Designing a nanobody against a Monoglobus beta-lactamase-like protein

Target, a beta-lactamase-like protein from Monoglobus (possibly a single domain of it): MIIKRLILGPVATNCYIFLDEDSKEAAVIDPSADHESILNLIKENGYKLKKIFLTHGHYDHIGGLSGLLEAEPEAKVYAHEKSAEVLGEPRVNLSGELGRKEETFKADIALKDGDIIPFGKDEFKVIYTPGHTIDGICLVIDGKVFCGDTIFRFSVGRTDFPTGDMSQEVQSIKTKIMPFDDSVRLYPGHGEPTTVGDERRGNPYLR

Starting binder, a 112-residue nanobody: EVQLVESGGGLVQAGGSLRLSCVASGITLGDYTMAWYRQPPGNERDWVATIYGEHLPYADSVKGRFTVSRDNAKNTLYLQMNSLEPEDTATYYCWDFENRIWGQGTLVTVSS

A model of the two together, with the target as the first chain:
């Protein structure tokens, strides 16, 4: 399995692309912007987009979604079951502030904590980690944690947007992420990757 | 208080160049995510370019023509605009995501 990162859109959001070499299927986590660059990477390598995962419903993580679905209408959108409250409300999804205009979005498949979604010979495992938003999740695949805006290198997701809660954010990280082994790599929605061990030792929000 | 003040707009012929400046006060630009947006007359605001550390994403319509940069000593964000087209006519705004603050804008008019 090949994993690529594109840094896209007005908030420089990490878009992660997963390519299964055997099936020639692709998955995307957080199609932040520039759906053409995402599709070019997938199609020029002979892959077909099948799955789109949203770590949460903020516009800077979903700004390329409409373009992807227009080009690949068979792709399915996966998001936490609480995502309707974020995706469906422009003030909450921040589309008016971060995008061109107020928009609403929908997911096709509602995820719950502990869900497992097959991808080739691998699987995405869902961890519910609310705090940055009510619908926030992390996705575990190939021993890696794709954590959206739950935790960053030496920081955490801000909680001053609608549905944010700092106490919940810290609790999600301490109870759901910190139990992983020190060597487990964390791939955030913004910025550079880190490890569970580095964050356990040095993240100021976890003291 | 955080303030952003844009300058460098004006009238330019198609194919020309301009450099816009955004001077920040009340913050140090450092590693903060900063962006340029533009609003064409009678249209919605469009994202143009972002600077985040060493990462410089651009909108497709400006890739290869526009360059964003930052001078931390002057606390200033820049937008270098080359090969300007009439479709680039807009009021250009700088934006600070961390503080959710917009500048007042500077008008760029590209004549044919």
């Amino acid at each position: 399995m090949i994993i690529k990162r594109l840094i896209l859109g007005p908030v420089a959001t990490n878009c992660y692309i997963f390519l299964d070499e055997d099936s020639k299927e692709a998955a995307v986590i957080d199609p932040s912007a520039d759906h053409e660059s995402i599709l070019n990477l997938i199609k020029e390598n002979g892959y077909k987009l099948k799955k789109i995962f949203l770590t949460h419903g903020h516009y800077d993580h979903i700004g390329g979604l409409s373009g992807l679905l227009e080009a690949e209408p068979e792709a399915k959108v996966y998001a936490h079951e609480k995502s309707a409250e974020v995706l469906g409300e422009p003030r909450v999804n921040l589309s008016g502030e971060l995008g061109r205009k107020e928009e609403t979005f929908k997911a096709d498949i509602a995820l719950k904590d502990g869900d497992i979604i097959p991808f080739g010979k691998d699987e995405f495992k869902v961890i519910y980690t609310p705090g940055h938003t009510i619908d926030g999740i992390c996705l575990v695949i190939d021993g890696k944690v794709f954590c959206g805006d739950t935790i960053f290198r030496f920081s955490v997701g801000r909680t001053d947007f609608p549905t944010g809660d700092m106490s919940q954010e810290v609790q999600s990280i301490k109870t759901k992420i910190m139990p992983f082994d020190d060597s487990v790599r964390l791939y955030p929605g913004h910025g550079e990757p880190t490890t569970v061990g580095d964050e356990r030792r040095g993240n100021p929000y976890l003291r | 208080e955080v303030q952003l003040v844009e300058s460098g707009g004006g009238l330019v012929q198609a194919g020309g160049s301009l450099r816009l400046s955004c001077v920040a006060s009340g913050i140090t630009l450092g590693d903060y995510t900063m962006a340029w947006y533009r609003q064409p007359p009678g249209n919605e605001r469009d994202w143009v370019a972002t600077i985040y550390g060493e990462h410089l994403p651009y909108a497709d319509s400006v890739k290869g023509r526009f360059t964003v940069s930052r001078d931390n000593a002057k606390n200033t964000l820049y937008l270098q605009m080359n090969s300007l087209e009439p479709e680039d006519t807009a009021t250009y705004y700088c934006w600070d995501f961390e503080n959710r603050i917009w500048g007042q804008g500077t008008l760029v008019t590209v004549s044919s």

The site consists mostly of loops. Binder W47 and T50 meet target P10, while W95 and F97 in the binder's CDR3 loop cover a hydrophobic patch of target V11, L98 and F161. CDR2 faces target I7, A12, G191 and E192, and binder framework residues E44 and D46 form salt bridges with target R100.

Numbering runs sequentially along each chain and follows no antibody scheme. All structures here, and every gain, loss or tie, are computed estimates rather than measurements. Each variant is built on the template, the best design so far, and compared with it.

1. Q: What happens when the CDR3 aromatics shrink through W95L and F97V?

A: The variant ranks worse and is dropped. Binder W95 touches target V11 and L98, whereas leucine finds no lasting partner. Valine at 97 keeps target V11 but loses L98 and F161. Both replacements are hydrophobic, so together they probably lack the reach to cover the patch.

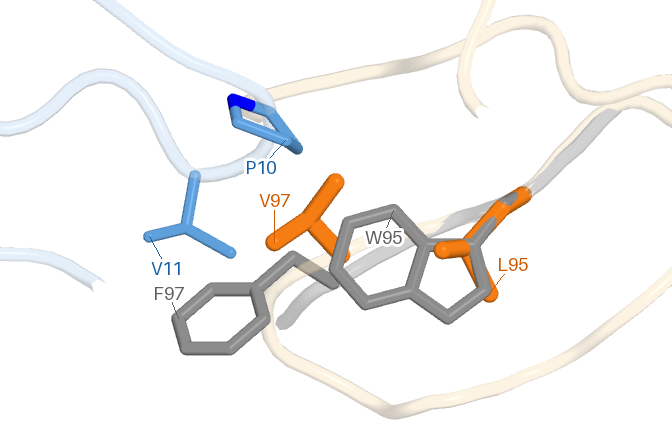
W95L and F97V near target P10 and V11, with the old binder overlaid on the new pose, old side chains gray, new ones orange and target residues blue. In every panel, a dashed line is a polar contact in that particular model; the text goes by what most predictions agree on, which may be fewer bonds.

2. Q: How do the adjacent CDR3 mutations F97I and E98M fare?

A: The calculation strongly disfavors them. In the template, F97 lies against target V11, L98 and F161, and the E98 backbone hydrogen-bonds to target R158. The variant cannot be placed reliably on the target, so its contacts offer no explanation.

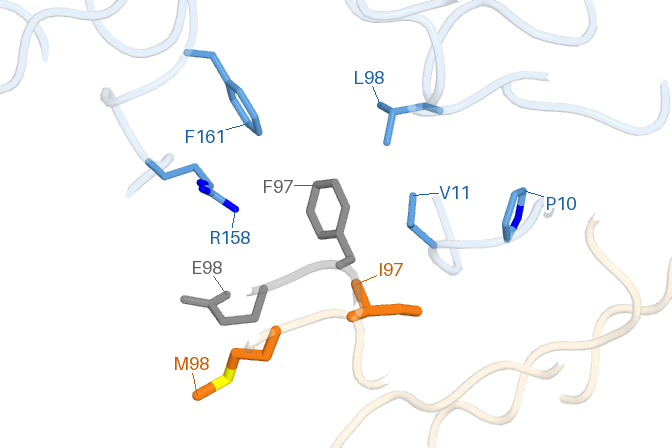
F97I and E98M, with target V11, L98, R158 and F161.

3. Q: What if prolines enter CDR1 and CDR3, as T33P and F97P?

A: The ranking is essentially unchanged, and the template stays. Binder P33 keeps threonine's contact with target V11 and adds A12. Binder P97 holds target V11 but gives up L98 and F161. The ring at 97 is thus dispensable in this pairing, although a gain at 33 could be masking a loss.

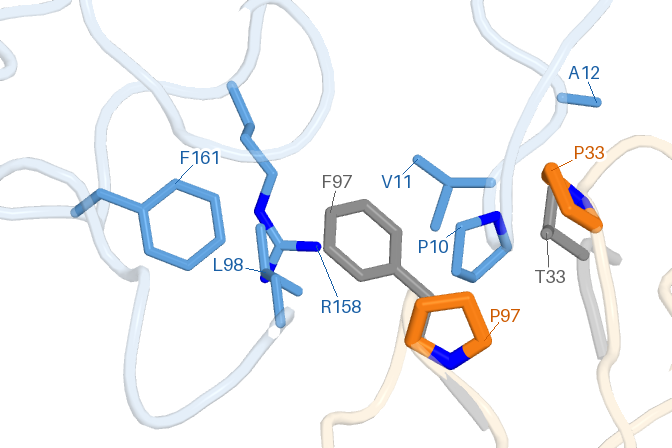
T33P and F97P, with target V11, A12, L98 and F161.

4. Q: What is the effect of W95E with F97I in CDR3?

A: The pair is predicted to weaken binding greatly. It removes the aromatics that cover target V11 and L98, and no dependable binding geometry emerges. Burying a charged glutamate against those nonpolar residues would plausibly be costly, but its effect cannot be separated from that of F97I.

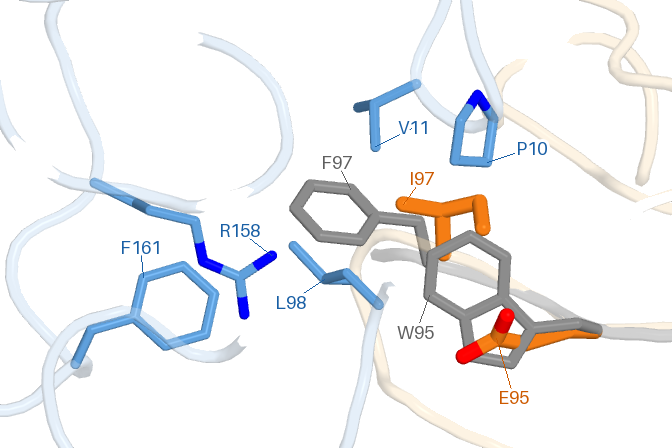
W95E and F97I overlaid on the earlier design's pose, near target V11, L98 and F161.

5. Q: Where does a variant with T33I in CDR1 and R100S in CDR3 rank?

A: It comes out about level and is not adopted. Isoleucine touches target V11, as threonine does. Serine gives up binder R100's salt bridge to target E97 and its contact with target F161, while CDR2 gains contacts with target I7, H190 and G191. Either the bridge matters little or the other changes offset its loss.

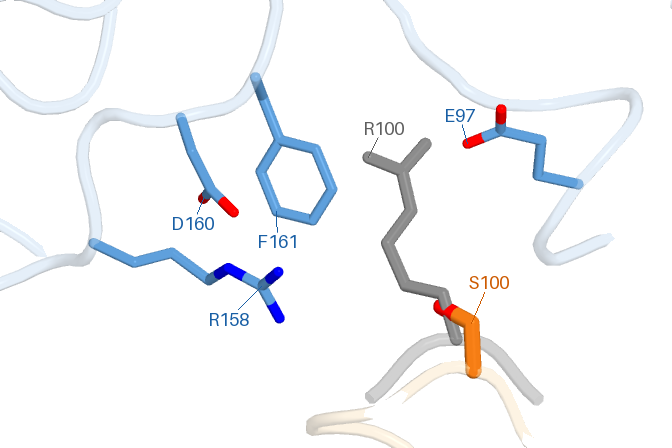
R100S, with target E97, R158, D160 and F161.

6. Q: How does the calculation treat F97L with E98Q in CDR3?

A: This variant ranks far worse. The original residues supply contact with the hydrophobic patch and a backbone hydrogen bond to target R158. Both mutations are chemically mild, yet the modelled complex becomes too uncertain to show what happens to those interactions.

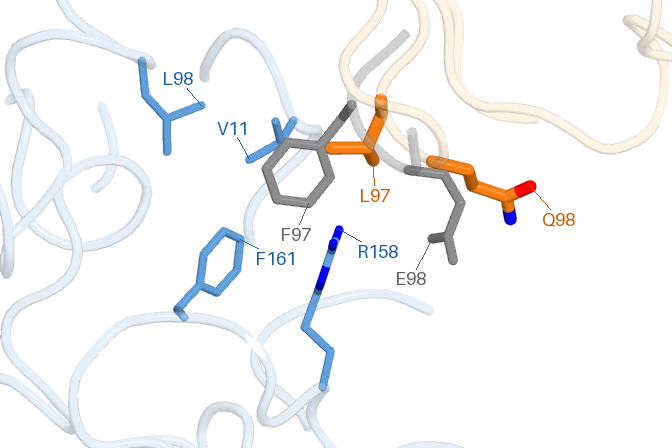
F97L and E98Q near target V11, L98, R158 and F161.

7. Q: What follows from T50I in CDR2 and F97Y in CDR3?

A: Predicted binding weakens sharply. Binder T50 nestles against target P10 and hydrogen-bonds to its backbone, while F97 meets the hydrophobic patch. Isoleucine removes a hydroxyl from a polar contact, and tyrosine brings one toward a nonpolar surface. Either might hurt, but there is no trustworthy placement to check.

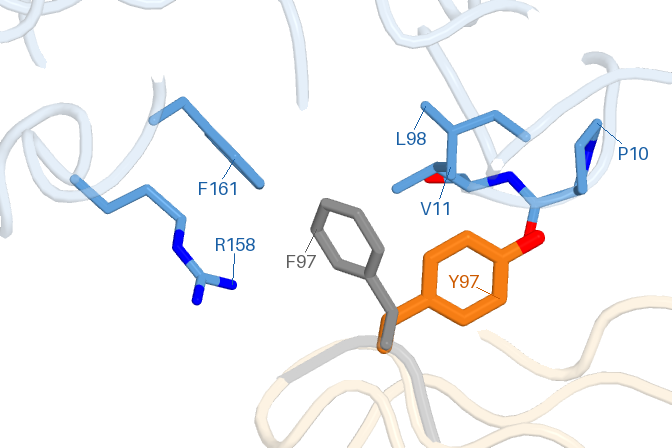
F97Y superimposed on the earlier design's pose, with target P10, V11, L98 and F161.

8. Q: What if CDR3 carries different aromatics, through W95Y and F97W?

A: The variant is strongly disfavored, leaving the starting design as the template. Binder Y95 leaves target V11 and L98 and hydrogen-bonds to target E97. Binder W97 keeps the patch contacts and adds a backbone hydrogen bond to target R158, but binder T33 loses target V11. The new polar bonds apparently do not repay the lost packing.

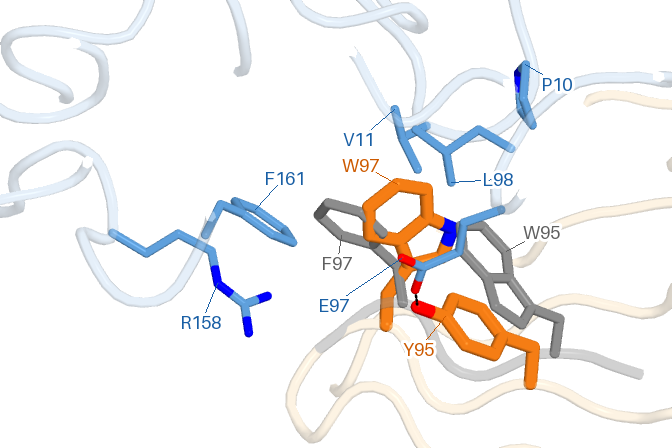
W95Y and F97W, with target V11, E97, L98, R158 and F161.

9. Q: How does T33I in CDR1 fare alongside P57V in CDR2?

A: The variant ranks far better and becomes the template. Binder I33 stays on target V11, while V57 keeps target A12 and also reaches L8. Binder Y52 gains target H190, although the Y37 hydrogen bond to target L98 and the K63 salt bridge to target D34 disappear. Valine may fit this nonpolar stretch better than rigid proline. The tie in variant 5, which also carries T33I, points toward P57V, but neither mutation is tested alone.

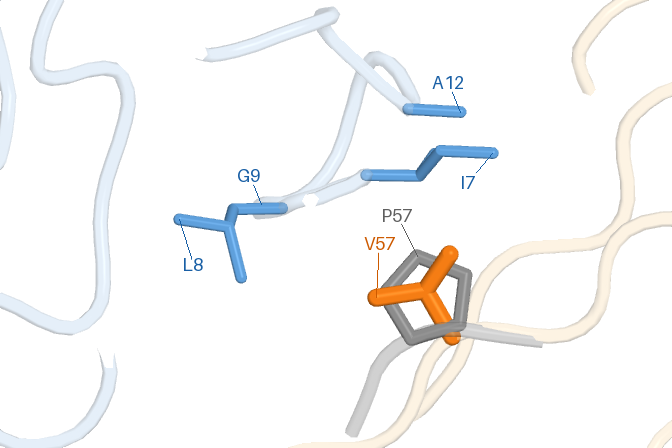
P57V beside target I7, L8, G9 and A12.

10. Q: What do the CDR3 mutations F97L and R100K do on this template?

A: They are predicted to weaken binding markedly and are discarded. Leucine retains the backbone hydrogen bond that position 97 now makes to target R158, but loses target V11, L98 and F161. Lysine stays against target F161 and forms a salt bridge with target D160 in place of E97. Reduced coverage of the patch, the shifted bridge or both could be responsible.

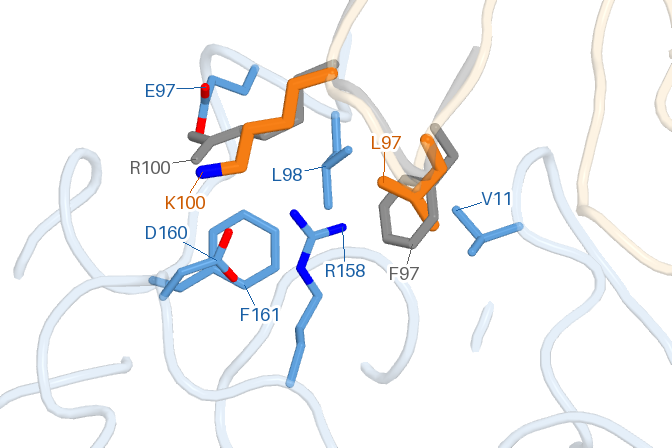
F97L and R100K, with target V11, E97, L98, R158, D160 and F161.

11. Q: What is the outcome of H55N in CDR2 with E98Q in CDR3?

A: The calculation favors the pair, and both mutations join the template. Binder N55 still touches target I7 but lacks histidine's hydrogen bond to target E192. Binder Q98 keeps the backbone bond to target R158, which needs no side-chain charge, and W95 loses target V11. These contacts do not explain the gain. Since E98Q also appears in variant 6, the outcome evidently depends on what accompanies it.

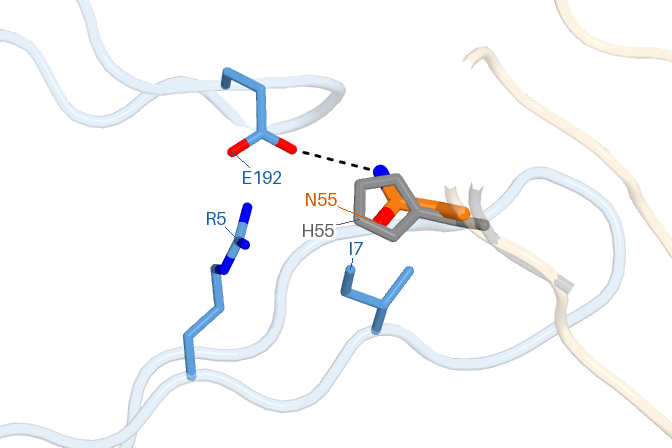
H55N near target R5, I7 and E192.

12. Q: What happens when N55D and V57R put charges into CDR2?

A: The ranking is far worse, so the template stands. Binder D55 loses target I7 and only grazes A12. Binder R57 reaches target I7 and hydrogen-bonds to its backbone, but abandons L8 and A12. This largely nonpolar surface seems to suit uncharged residues, and target E192 may also repel the aspartate.

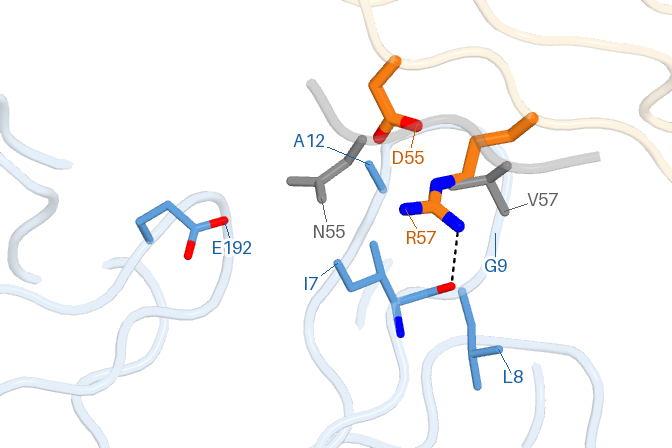
N55D and V57R, with target I7, L8, A12 and E192.

13. Q: How does Y32V in CDR1 combine with F97L in CDR3?

A: Predicted binding hardly changes, and neither mutation is kept. Binder Y32 only brushes target R158, and valine makes no persistent contact. Binder L97 loses target V11 and F161 but keeps its backbone bond to R158. Losing the ring is tolerable here, so F97L alone cannot safely be blamed for variants 6 and 10.

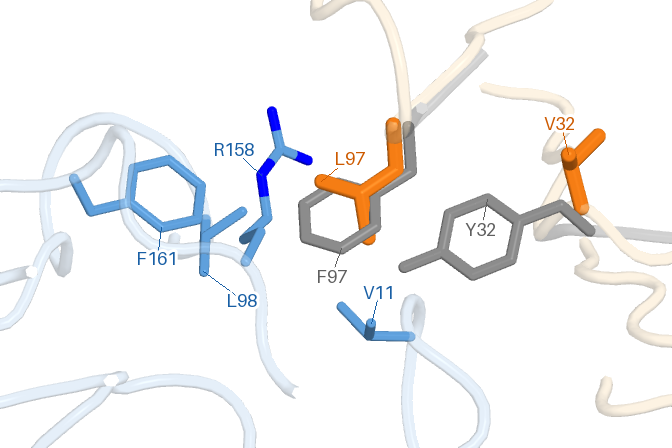
Y32V and F97L, with target V11, L98, R158 and F161.

14. Q: Where do T50M in CDR2 and F97P in CDR3 leave the design?

A: It is heavily disfavored, with no reliable arrangement of the complex. Methionine is longer than threonine and has no hydroxyl to offer the backbone of target P10, while proline removes the ring that meets target V11 and F161. Because F97P is tolerated in variant 3, suspicion falls on T50M, although the template and partner mutation differ.

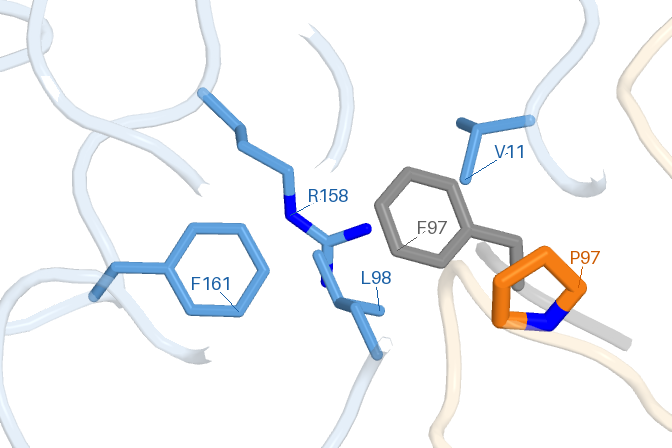
F97P overlaid on the earlier design's pose, near target V11, L98, R158 and F161.

15. Q: What comes of Y32H in CDR1 and Y52H in CDR2?

A: The pair is predicted to strengthen binding and enters the template. Binder H32 loses tyrosine's marginal contact with target R158. Binder H52 stays against target H190 but no longer meets A12 or G191. Smaller rings may be easier to accommodate, though the contacts themselves do not account for the improvement.

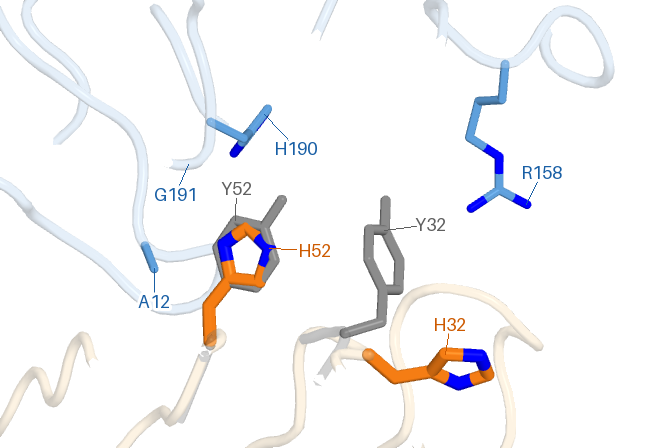
Y32H and Y52H, with target A12, R158, H190 and G191.

Variant 15 is the best design overall. It carries Y32H, T33I, Y52H, H55N, P57V and E98Q, ranks far better than the start and has a confidently predicted interface.

Final sequence: EVQLVESGGGLVQAGGSLRLSCVASGITLGDHIMAWYRQPPGNERDWVATIHGENLVYADSVKGRFTVSRDNAKNTLYLQMNSLEPEDTATYYCWDFQNRIWGQGTLVTVSS

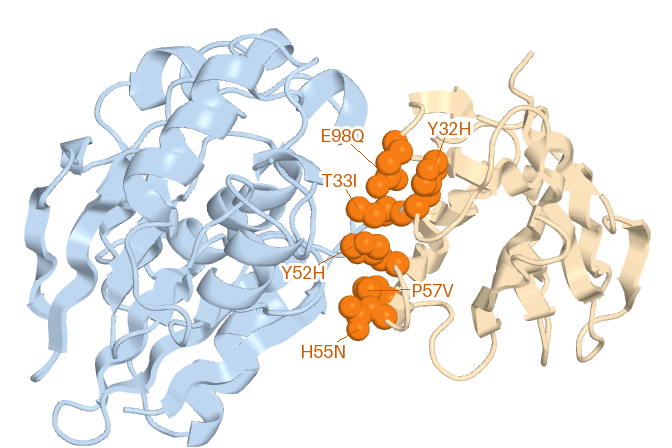
The whole final complex, with the target pale blue, the binder pale orange and side chains that differ from the start as orange spheres.

Against this target, the predictions favor hydrophobic cover for V11, L98 and F161, supplied by binder I33, W95 and F97. Every variant that replaces W95 or T50 ranks lower, which argues for a large aromatic at 95 and a small hydrogen-bond donor at 50, beside target P10. All those variants also alter F97, however, whose replacement is sometimes tolerated but never part of an improvement.

In CDR2, the calculation favors neutral, polar N55 and compact, hydrophobic V57 against target I7, L8 and A12. It also favors histidine at 52, beside target H190, when paired with histidine at 32. Around this core, the backbone of binder residues 97 and 98 bonds to target R158, binder E44 and D46 pair with target R100, and binder R100 pairs with target E97. The predictions argue against charging 55 and 57 together, shrinking both CDR3 aromatics, or trading hydrophobic contact for extra hydrogen bonds.